The target was a YopX domain-containing protein from Weissella ceti. Its binding site spanned several strands and adjoining loops, with aliphatic, aromatic and charged side chains.

Target sequence: MTKRDIKFRLWDGRRLRPWEEISMFHMYCFDADMTKKNDVWEQYTGTDDKNGIGIYENDILRQDILGRGYYYYVVEWYRGCFFLSRVGFSSRKAMFLEYEEDYNTEFEVIGNIHENKELLEV

Starting minibinder sequence: SLREMMKAFLKGELNAKEKKELEKRVRKAIRTIVWMIEVLEADSSSSESELEEDKKLLAAAKAAYNALKGGKPSAHDLVKEFYDALRN

Co-folded model of the target and the binder:
Amino acid sequence: MTKRDIKFRLWDGRRLRPWEEISMFHMYCFDADMTKKNDVWEQYTGTDDKNGIGIYENDILRQDILGRGYYYYVVEWYRGCFFLSRVGFSSRKAMFLEYEEDYNTEFEVIGNIHENKELLEV
Amino acid sequence: SLREMMKAFLKGELNAKEKKELEKRVRKAIRTIVWMIEVLEADSSSSESELEEDKKLLAAAKAAYNALKGGKPSAHDLVKEFYDALRN
């Protein structure tokens, strides 16, 4: 794919709203009452996990390390790129969207930082 | 799964198409192991013994891959070394 699909989801402080729920009407009639202080807009990375689930900014991913256990990451937007930030560590690893062919076959979306904070307590 | 395919290979149960698929999956495992090593190297709290074990695993995976890719008679022994290393 030579172009990344551009879509978002919205955390409104209570639930995630998928792109399909966010209408052109919301975009044209955008005002302060419809966009609350706690609204967080999250980008689709352009990559799906091994189960076909779209990977978004602030998702929590689990990586199977060849059947020997799991690593856990948060998807972050940093310096113009998406990174996988390892839970409990300071390390970051860039997502290589250009090499998507089998890039995410060992990654699985298991939650997000809003609804699954307990997953960050490794 | 990679482990199951390697086991079948070692028993002589893979056809030519399945051997090619095994080669591809070993190449993918190499990328995963490199990823694991890079993550551990970026974290100052990582165990030296854990990192050394992963480097040994990488060497075994690369040897198996090169033997599979080249159709070499050593492929059986090298895949066995990788299979054994991956189990532990």

All structures were computed, and each effect on binding was judged from a predicted interface rather than measured. The starting binder, which served as the first lead, met the target mainly through its second helix. Changes below always refer to the binder.

In p.Ala42Thr + p.Asp43Leu, the replaced alanine had grazed target Ser91 and the aspartate had rested on target Phe89. The mutant was predicted to bind much less tightly, and no reliable complex emerged. Losing an acid near target Arg86 may have contributed.

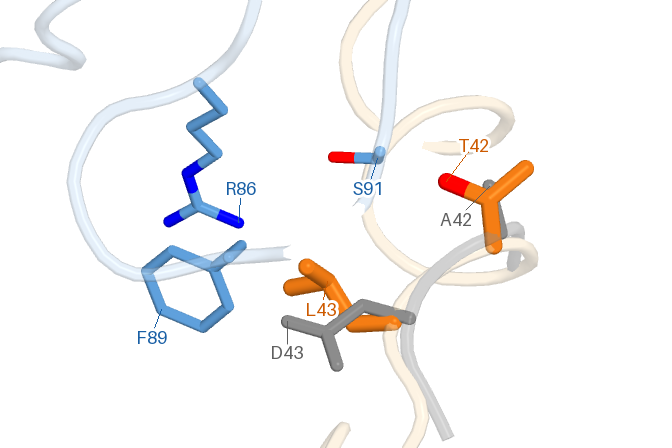
p.Asp43Leu + p.Ala42Thr overlaid on the lead's pose by target Arg86, Phe89 and Ser91, with old side chains gray, new ones orange and target residues blue. In every panel, a dashed line is a polar contact in that particular model; some don't hold up in repeat predictions, and the text doesn't count them.

p.Met36Phe + p.Glu38Ile + p.Glu50Gln altered a methionine lying against target Ile65 and Tyr71, a salt bridge to target Lys93, and a marginal contact with target Tyr71. The computed outcome was a large loss of binding, with placement uncertain. A rigid ring at 36 and the missing charge at 38 were both plausible causes.

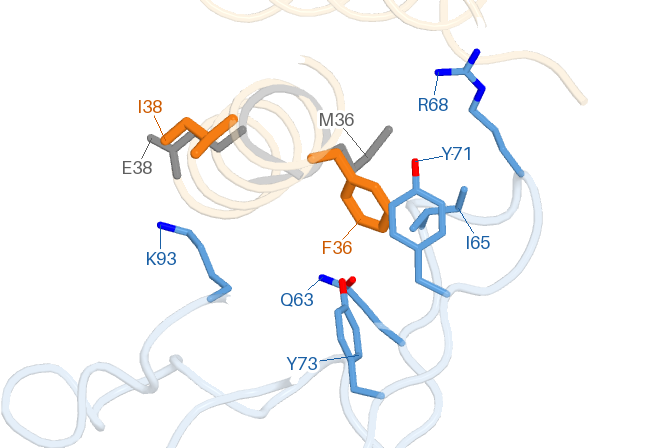
p.Met36Phe + p.Glu38Ile overlaid on the lead's pose, with target Ile65, Tyr71 and Lys93.

p.Arg31Val + p.Met36Ala + p.Leu86Tyr replaced an arginine with no stable partner, the same methionine, and a helix 4 leucine touching target Leu66 and Arg68. Relative to the current lead, this made a far poorer predicted binder, without a dependable pose. Alanine may have underfilled one hydrophobic contact while tyrosine crowded another.

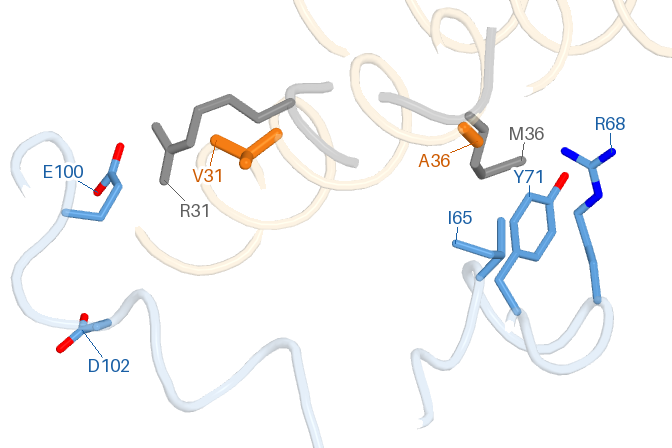
p.Met36Ala + p.Arg31Val near target Ile65, Tyr71 and Asp102.

In p.Thr32Ile + p.Ala42Gln, the threonine had touched target Leu66 and hydrogen-bonded to target Glu106, while the alanine had only skimmed target Ser91. Predicted affinity increased, and this mutant became the current lead. Ile32 lay against both former partners, Gln42 hydrogen-bonded to the backbone of target Arg92, and binder Arg31 gained a salt bridge to target Glu106. Added nonpolar surface and longer polar reach could each have helped.

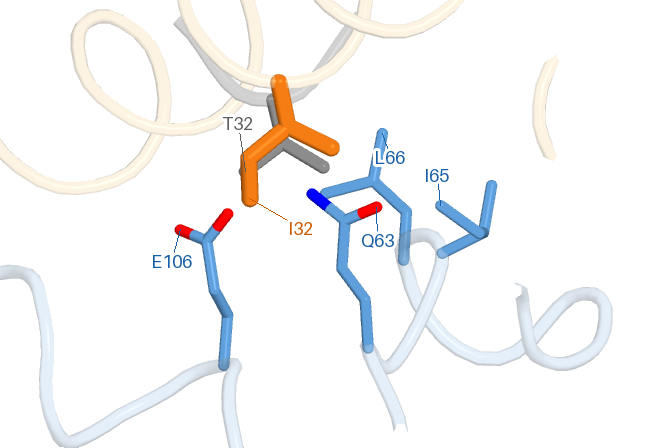
p.Thr32Ile beside target Ile65, Leu66 and Glu106.

p.Gln42Tyr + p.Leu86Arg exchanged that backbone-bonding glutamine and the leucine against target Leu66 and Arg68. Much weaker binding was expected, and the complex was poorly defined. An arginine facing target Arg68 may have been repelled.

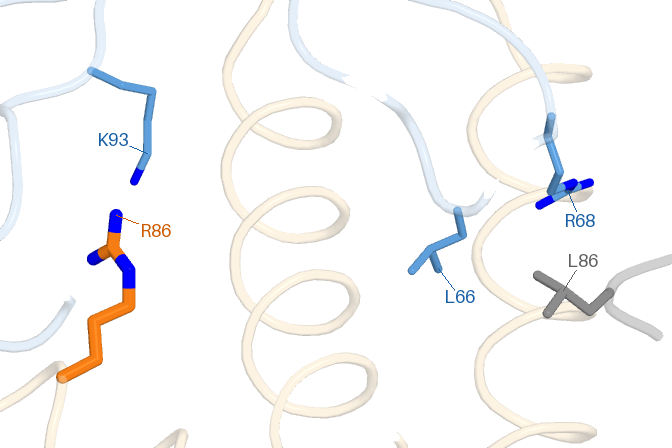
p.Leu86Arg overlaid on the lead's pose, with target Leu66 and Arg68.

In p.Leu40Tyr + p.Gln42Leu, the leucine had brushed target Tyr71 and Arg86, and the glutamine had engaged target Ser91 and Arg92. The modelled outcome was a loss of binding. Tyr40 hydrogen-bonded to target Tyr71, but Leu42 made only glancing contacts and binder Met36 lost touch with that tyrosine. The new bond apparently did not repay these losses.

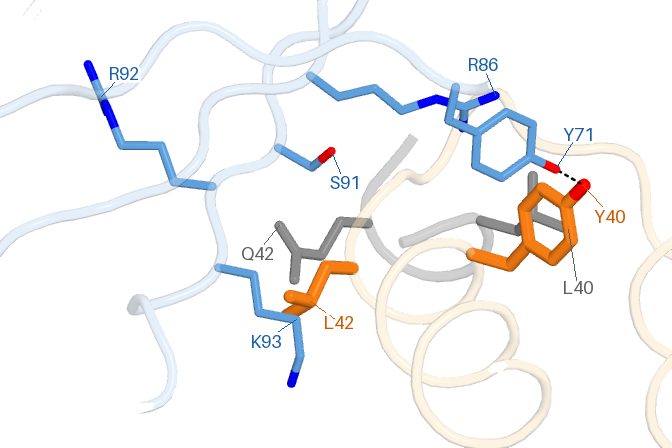
p.Gln42Leu + p.Leu40Tyr with target Tyr71, Ser91 and Arg92.

p.Arg31Glu + p.Asp43Arg reversed two charges, which had paired with target Glu106 and Arg86, respectively. The aspartate had also hydrogen-bonded to target Ser90 and Ser91. The mutant was a far poorer binder in the prediction and could not be placed reliably, probably because like charges now faced each other.

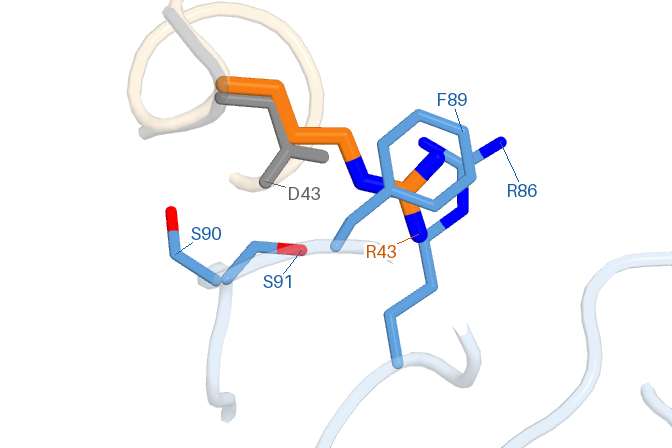
p.Asp43Arg overlaid on the lead's pose, with target Arg86, Ser90 and Ser91.

p.Ile32Met + p.Asp43Asn changed the isoleucine against target Leu66 and Glu106, and the aspartate paired with target Arg86. Computed affinity fell sharply, leaving no credible pose. Asparagine preserves the shape of aspartate, which suggested that the charge mattered, although the flexible methionine could have shared responsibility.

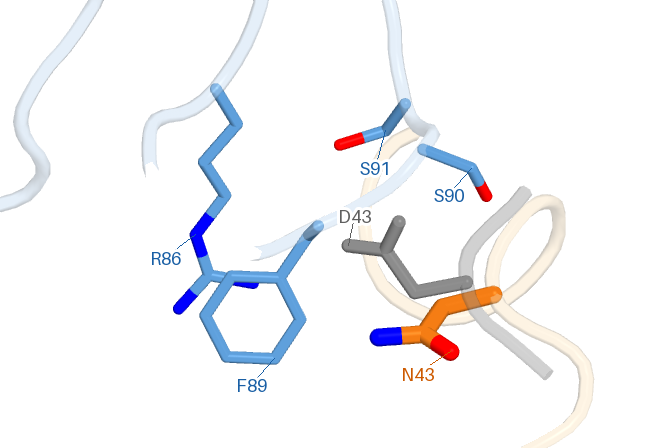
p.Asp43Asn overlaid on the lead's pose, with target Arg86, Phe89 and Ser91.

p.Lys28Leu + p.Met36Tyr + p.Gln42Arg affected a hydrogen bond to target Thr105, packing against target Ile65 and Tyr71, and the bond to the target Arg92 backbone. Binding was predicted to be much weaker, with the arrangement unresolved. Two polar contacts were at risk, and a ring may again have been too bulky at 36.

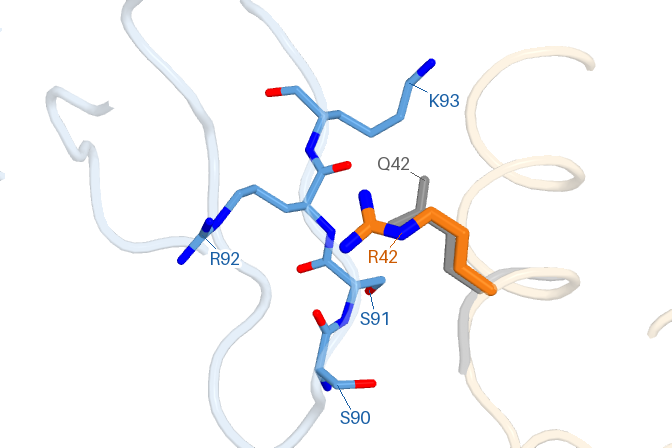
p.Gln42Arg overlaid on the lead's pose, with target Ser91, Arg92 and Lys93.

In p.Glu38His + p.Leu40Ile, the glutamate had paired with target Lys93, and the leucine had lain at the fringe of target Tyr71 and Arg86. The predicted outcome was a large loss of binding. His38 scarcely reached the lysine, Ile40 remained peripheral, and binder Arg31 lost its salt bridge. The missing acid was the likeliest explanation.

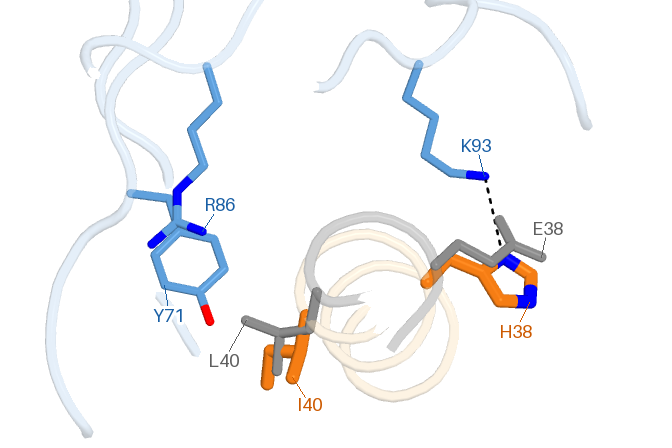
p.Glu38His + p.Leu40Ile with target Tyr71, Arg86 and Lys93.

p.Glu38Asn + p.Ser45Asp + p.Leu86Val replaced the same glutamate, a loop serine grazing target Phe89, and the leucine on target Leu66 and Arg68. This gave a far poorer modelled binder of uncertain position. Asparagine could not form the salt bridge, and valine may have been too short.

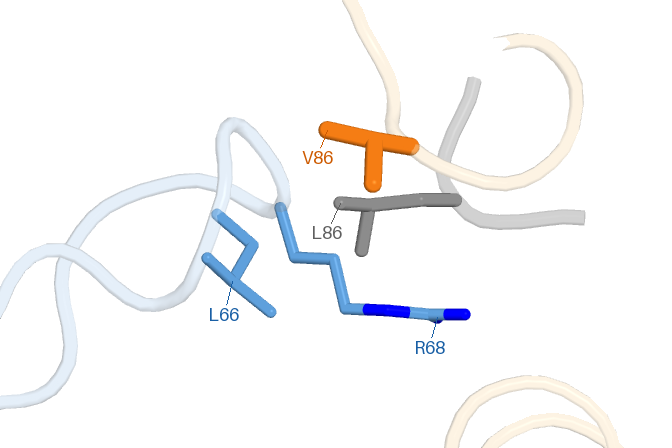
p.Leu86Val beside target Leu66 and Arg68.

In p.Trp35Lys + p.Val39Gly + p.Asp84Gln, the tryptophan had contacted target Gln63, Tyr73, Leu84, Lys93 and Phe107, and the valine target Tyr71, Arg86 and Lys93. The aspartate had no lasting partner. Expected affinity decreased steeply, and no convincing complex formed. The changes probably stripped the hydrophobic center of the interface, and glycine may have loosened the helix.

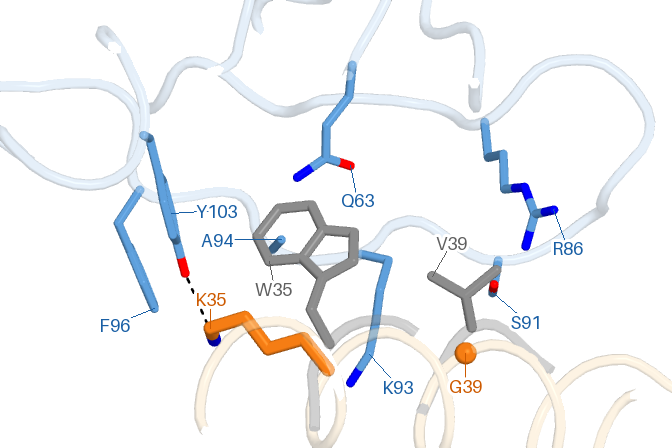
p.Trp35Lys + p.Val39Gly with target Gln63, Arg86, Lys93 and Tyr103.

p.Glu38Lys + p.Gln42Ala replaced the partners of target Lys93 and the target Arg92 backbone. The mutant was computed to bind far less tightly, without a trustworthy pose. Because the starting binder had accommodated Ala42, repulsion between the lysines seemed the stronger explanation.

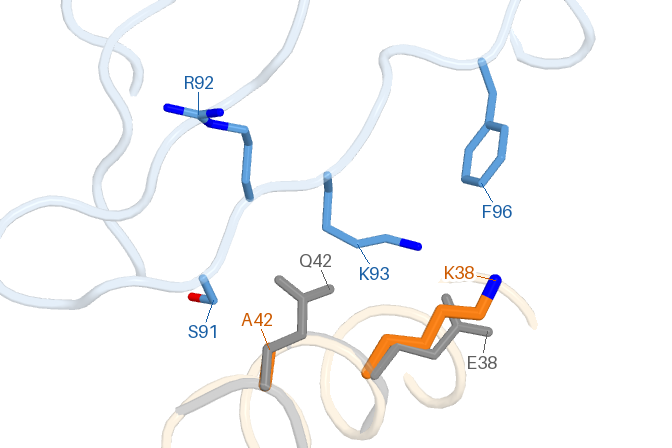
p.Gln42Ala + p.Glu38Lys overlaid on the lead's pose, with target Arg92 and Lys93.

p.Arg3Gln + p.Gln42Arg + p.Glu50Asp changed a helix 1 arginine skirting target Leu66 to Arg68, the glutamine bonded to target Arg92, and a glutamate just reaching target Tyr71. The outcome was a large predicted loss. Arg42 kept the backbone bond and Gln3 made one to target Leu66, but binder Arg31, Trp35 and Val39 lost contacts. Extra positive charge near target Arg92 and Lys93 may have been unfavorable.

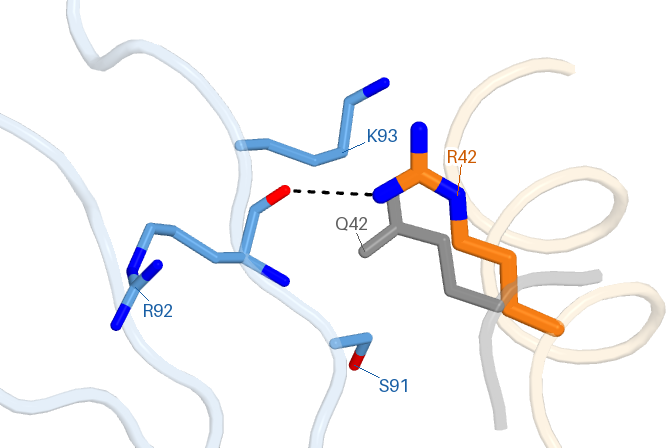
p.Gln42Arg beside target Ser91, Arg92 and Lys93.

In p.Val39Leu + p.Asp43Glu, the valine had rested on target Tyr71, Arg86 and Lys93, and the aspartate had bridged to target Arg86 and bonded to target Ser90 and Ser91. The mutant was a better predicted binder and became the current lead. Leu39 reached target Tyr71, Tyr73 and Ser91 to Lys93, while Glu43 retained the salt bridge and a bond to target Ser91. Fuller packing with the charge preserved probably explained the gain.

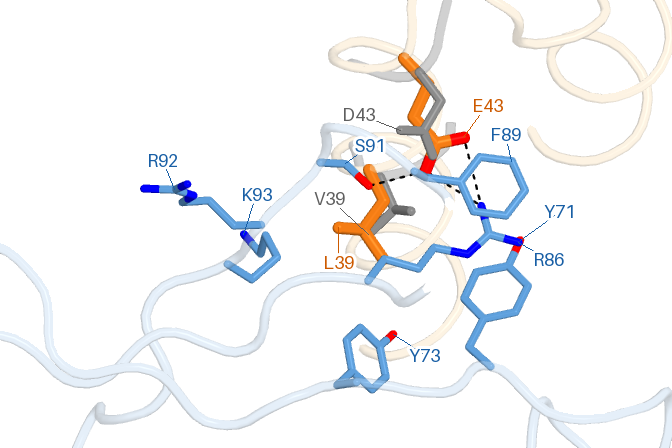
p.Val39Leu + p.Asp43Glu with target Tyr71, Tyr73, Arg86 and Ser91.

p.Arg31Ile + p.Ile32Arg replaced an arginine now paired with target Asp102 and the isoleucine on target Leu66 and Glu106. Modelled affinity decreased. Ile31 met target Tyr99 and Arg32 bridged to target Glu106, but position 32 left target Leu66, and binder Trp35 and Leu39 lost contacts with target aromatics. The new ion pair apparently could not replace that packing.

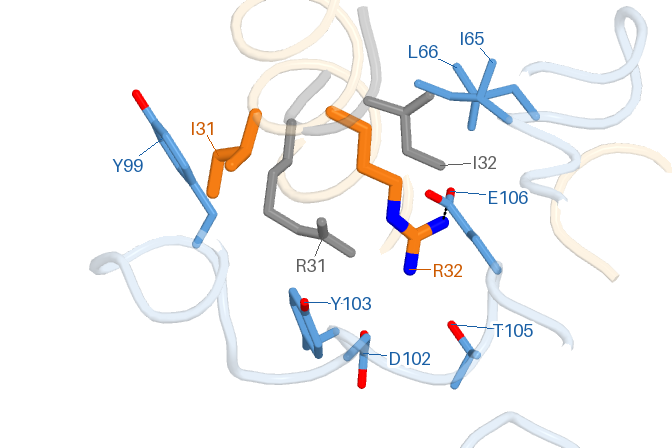
p.Ile32Arg + p.Arg31Ile with target Leu66, Tyr99, Asp102 and Glu106.

In p.Lys20Gln + p.Met36Val + p.Leu51Ile, only the methionine had steadily touched the target, at Ile65 and Tyr71. The mutant was predicted to bind more tightly and became the current lead. Val36 kept both partners, binder Ile32 gained target Ile65, and binder Lys28 gained target Glu106. A compact side chain may have let the helix settle closer, though indirect effects of the other changes were not excluded.

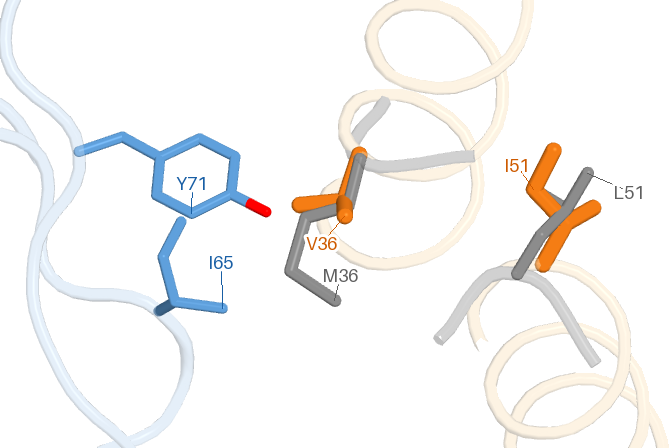
p.Met36Val + p.Leu51Ile, shown with target Ile65 and Tyr71.

p.Arg3Lys + p.Ala85Pro altered two residues with only faint contacts, the first to target Leu66 through Arg68 and the second to target Arg68. The computed outcome was a large loss of binding. Neither new residue held a contact, and the pose shifted, drawing binder Ile32 and Ile33 off target Leu66. Proline may have distorted helix 4 beside binder Leu86.

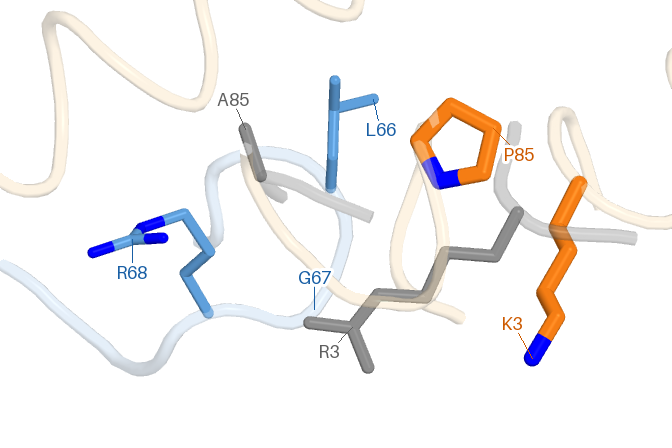
p.Arg3Lys + p.Ala85Pro near target Leu66, Gly67 and Arg68.

p.Arg3Asn + p.Ile33Thr + p.Leu57Pro changed the same arginine, an isoleucine against target Leu66, and a helix 3 leucine brushing target Arg68. The result was a far poorer predicted binder with no settled pose. Proline could have broken helix 3, and threonine offered less nonpolar surface.

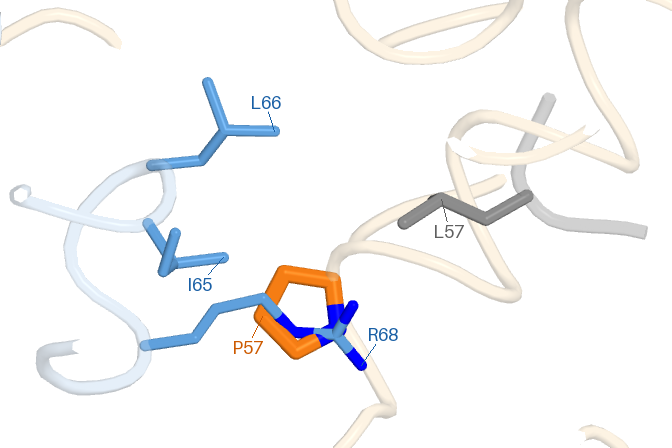
p.Leu57Pro overlaid on the lead's pose, with target Ile65, Leu66 and Arg68.

The best design overall carried p.Lys20Gln + p.Thr32Ile + p.Met36Val + p.Val39Leu + p.Ala42Gln + p.Asp43Glu + p.Leu51Ile. It was predicted to bind far better than the starting binder, through a confidently modelled interface.

Final sequence: SLREMMKAFLKGELNAKEKQELEKRVRKAIRIIVWVIELLEQESSSSESEIEEDKKLLAAAKAAYNALKGGKPSAHDLVKEFYDALRN

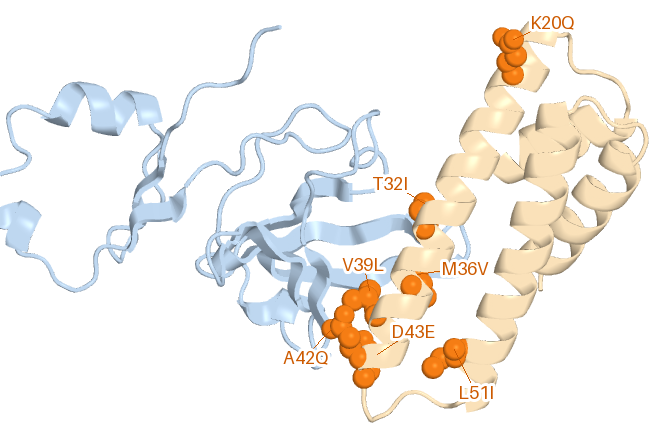
The final complex, with the target pale blue, the binder pale orange and side chains differing from the start as orange spheres.

The predictions favored a hydrophobic face on helix 2, although no change was tested alone. Binder Ala29, Ile32, Ile33 and Leu86 gathered around target Leu66. Position 36 suited a medium-sized aliphatic residue against target Ile65 and Tyr71, while Trp35 and Leu39 covered the surface around target Tyr73 and Lys93. At the edges, the predictions favored acids at binder positions 38 and 43, facing target Lys93 and Arg86, glutamine at 42 for the target Arg92 backbone, and lysine at 28 by target Thr105. They disfavored mutants that neutralized or reversed either acid, placed a ring or alanine at 36, stripped positions 35 and 39, replaced Arg3, Arg31 or Leu86, or put proline in a helix.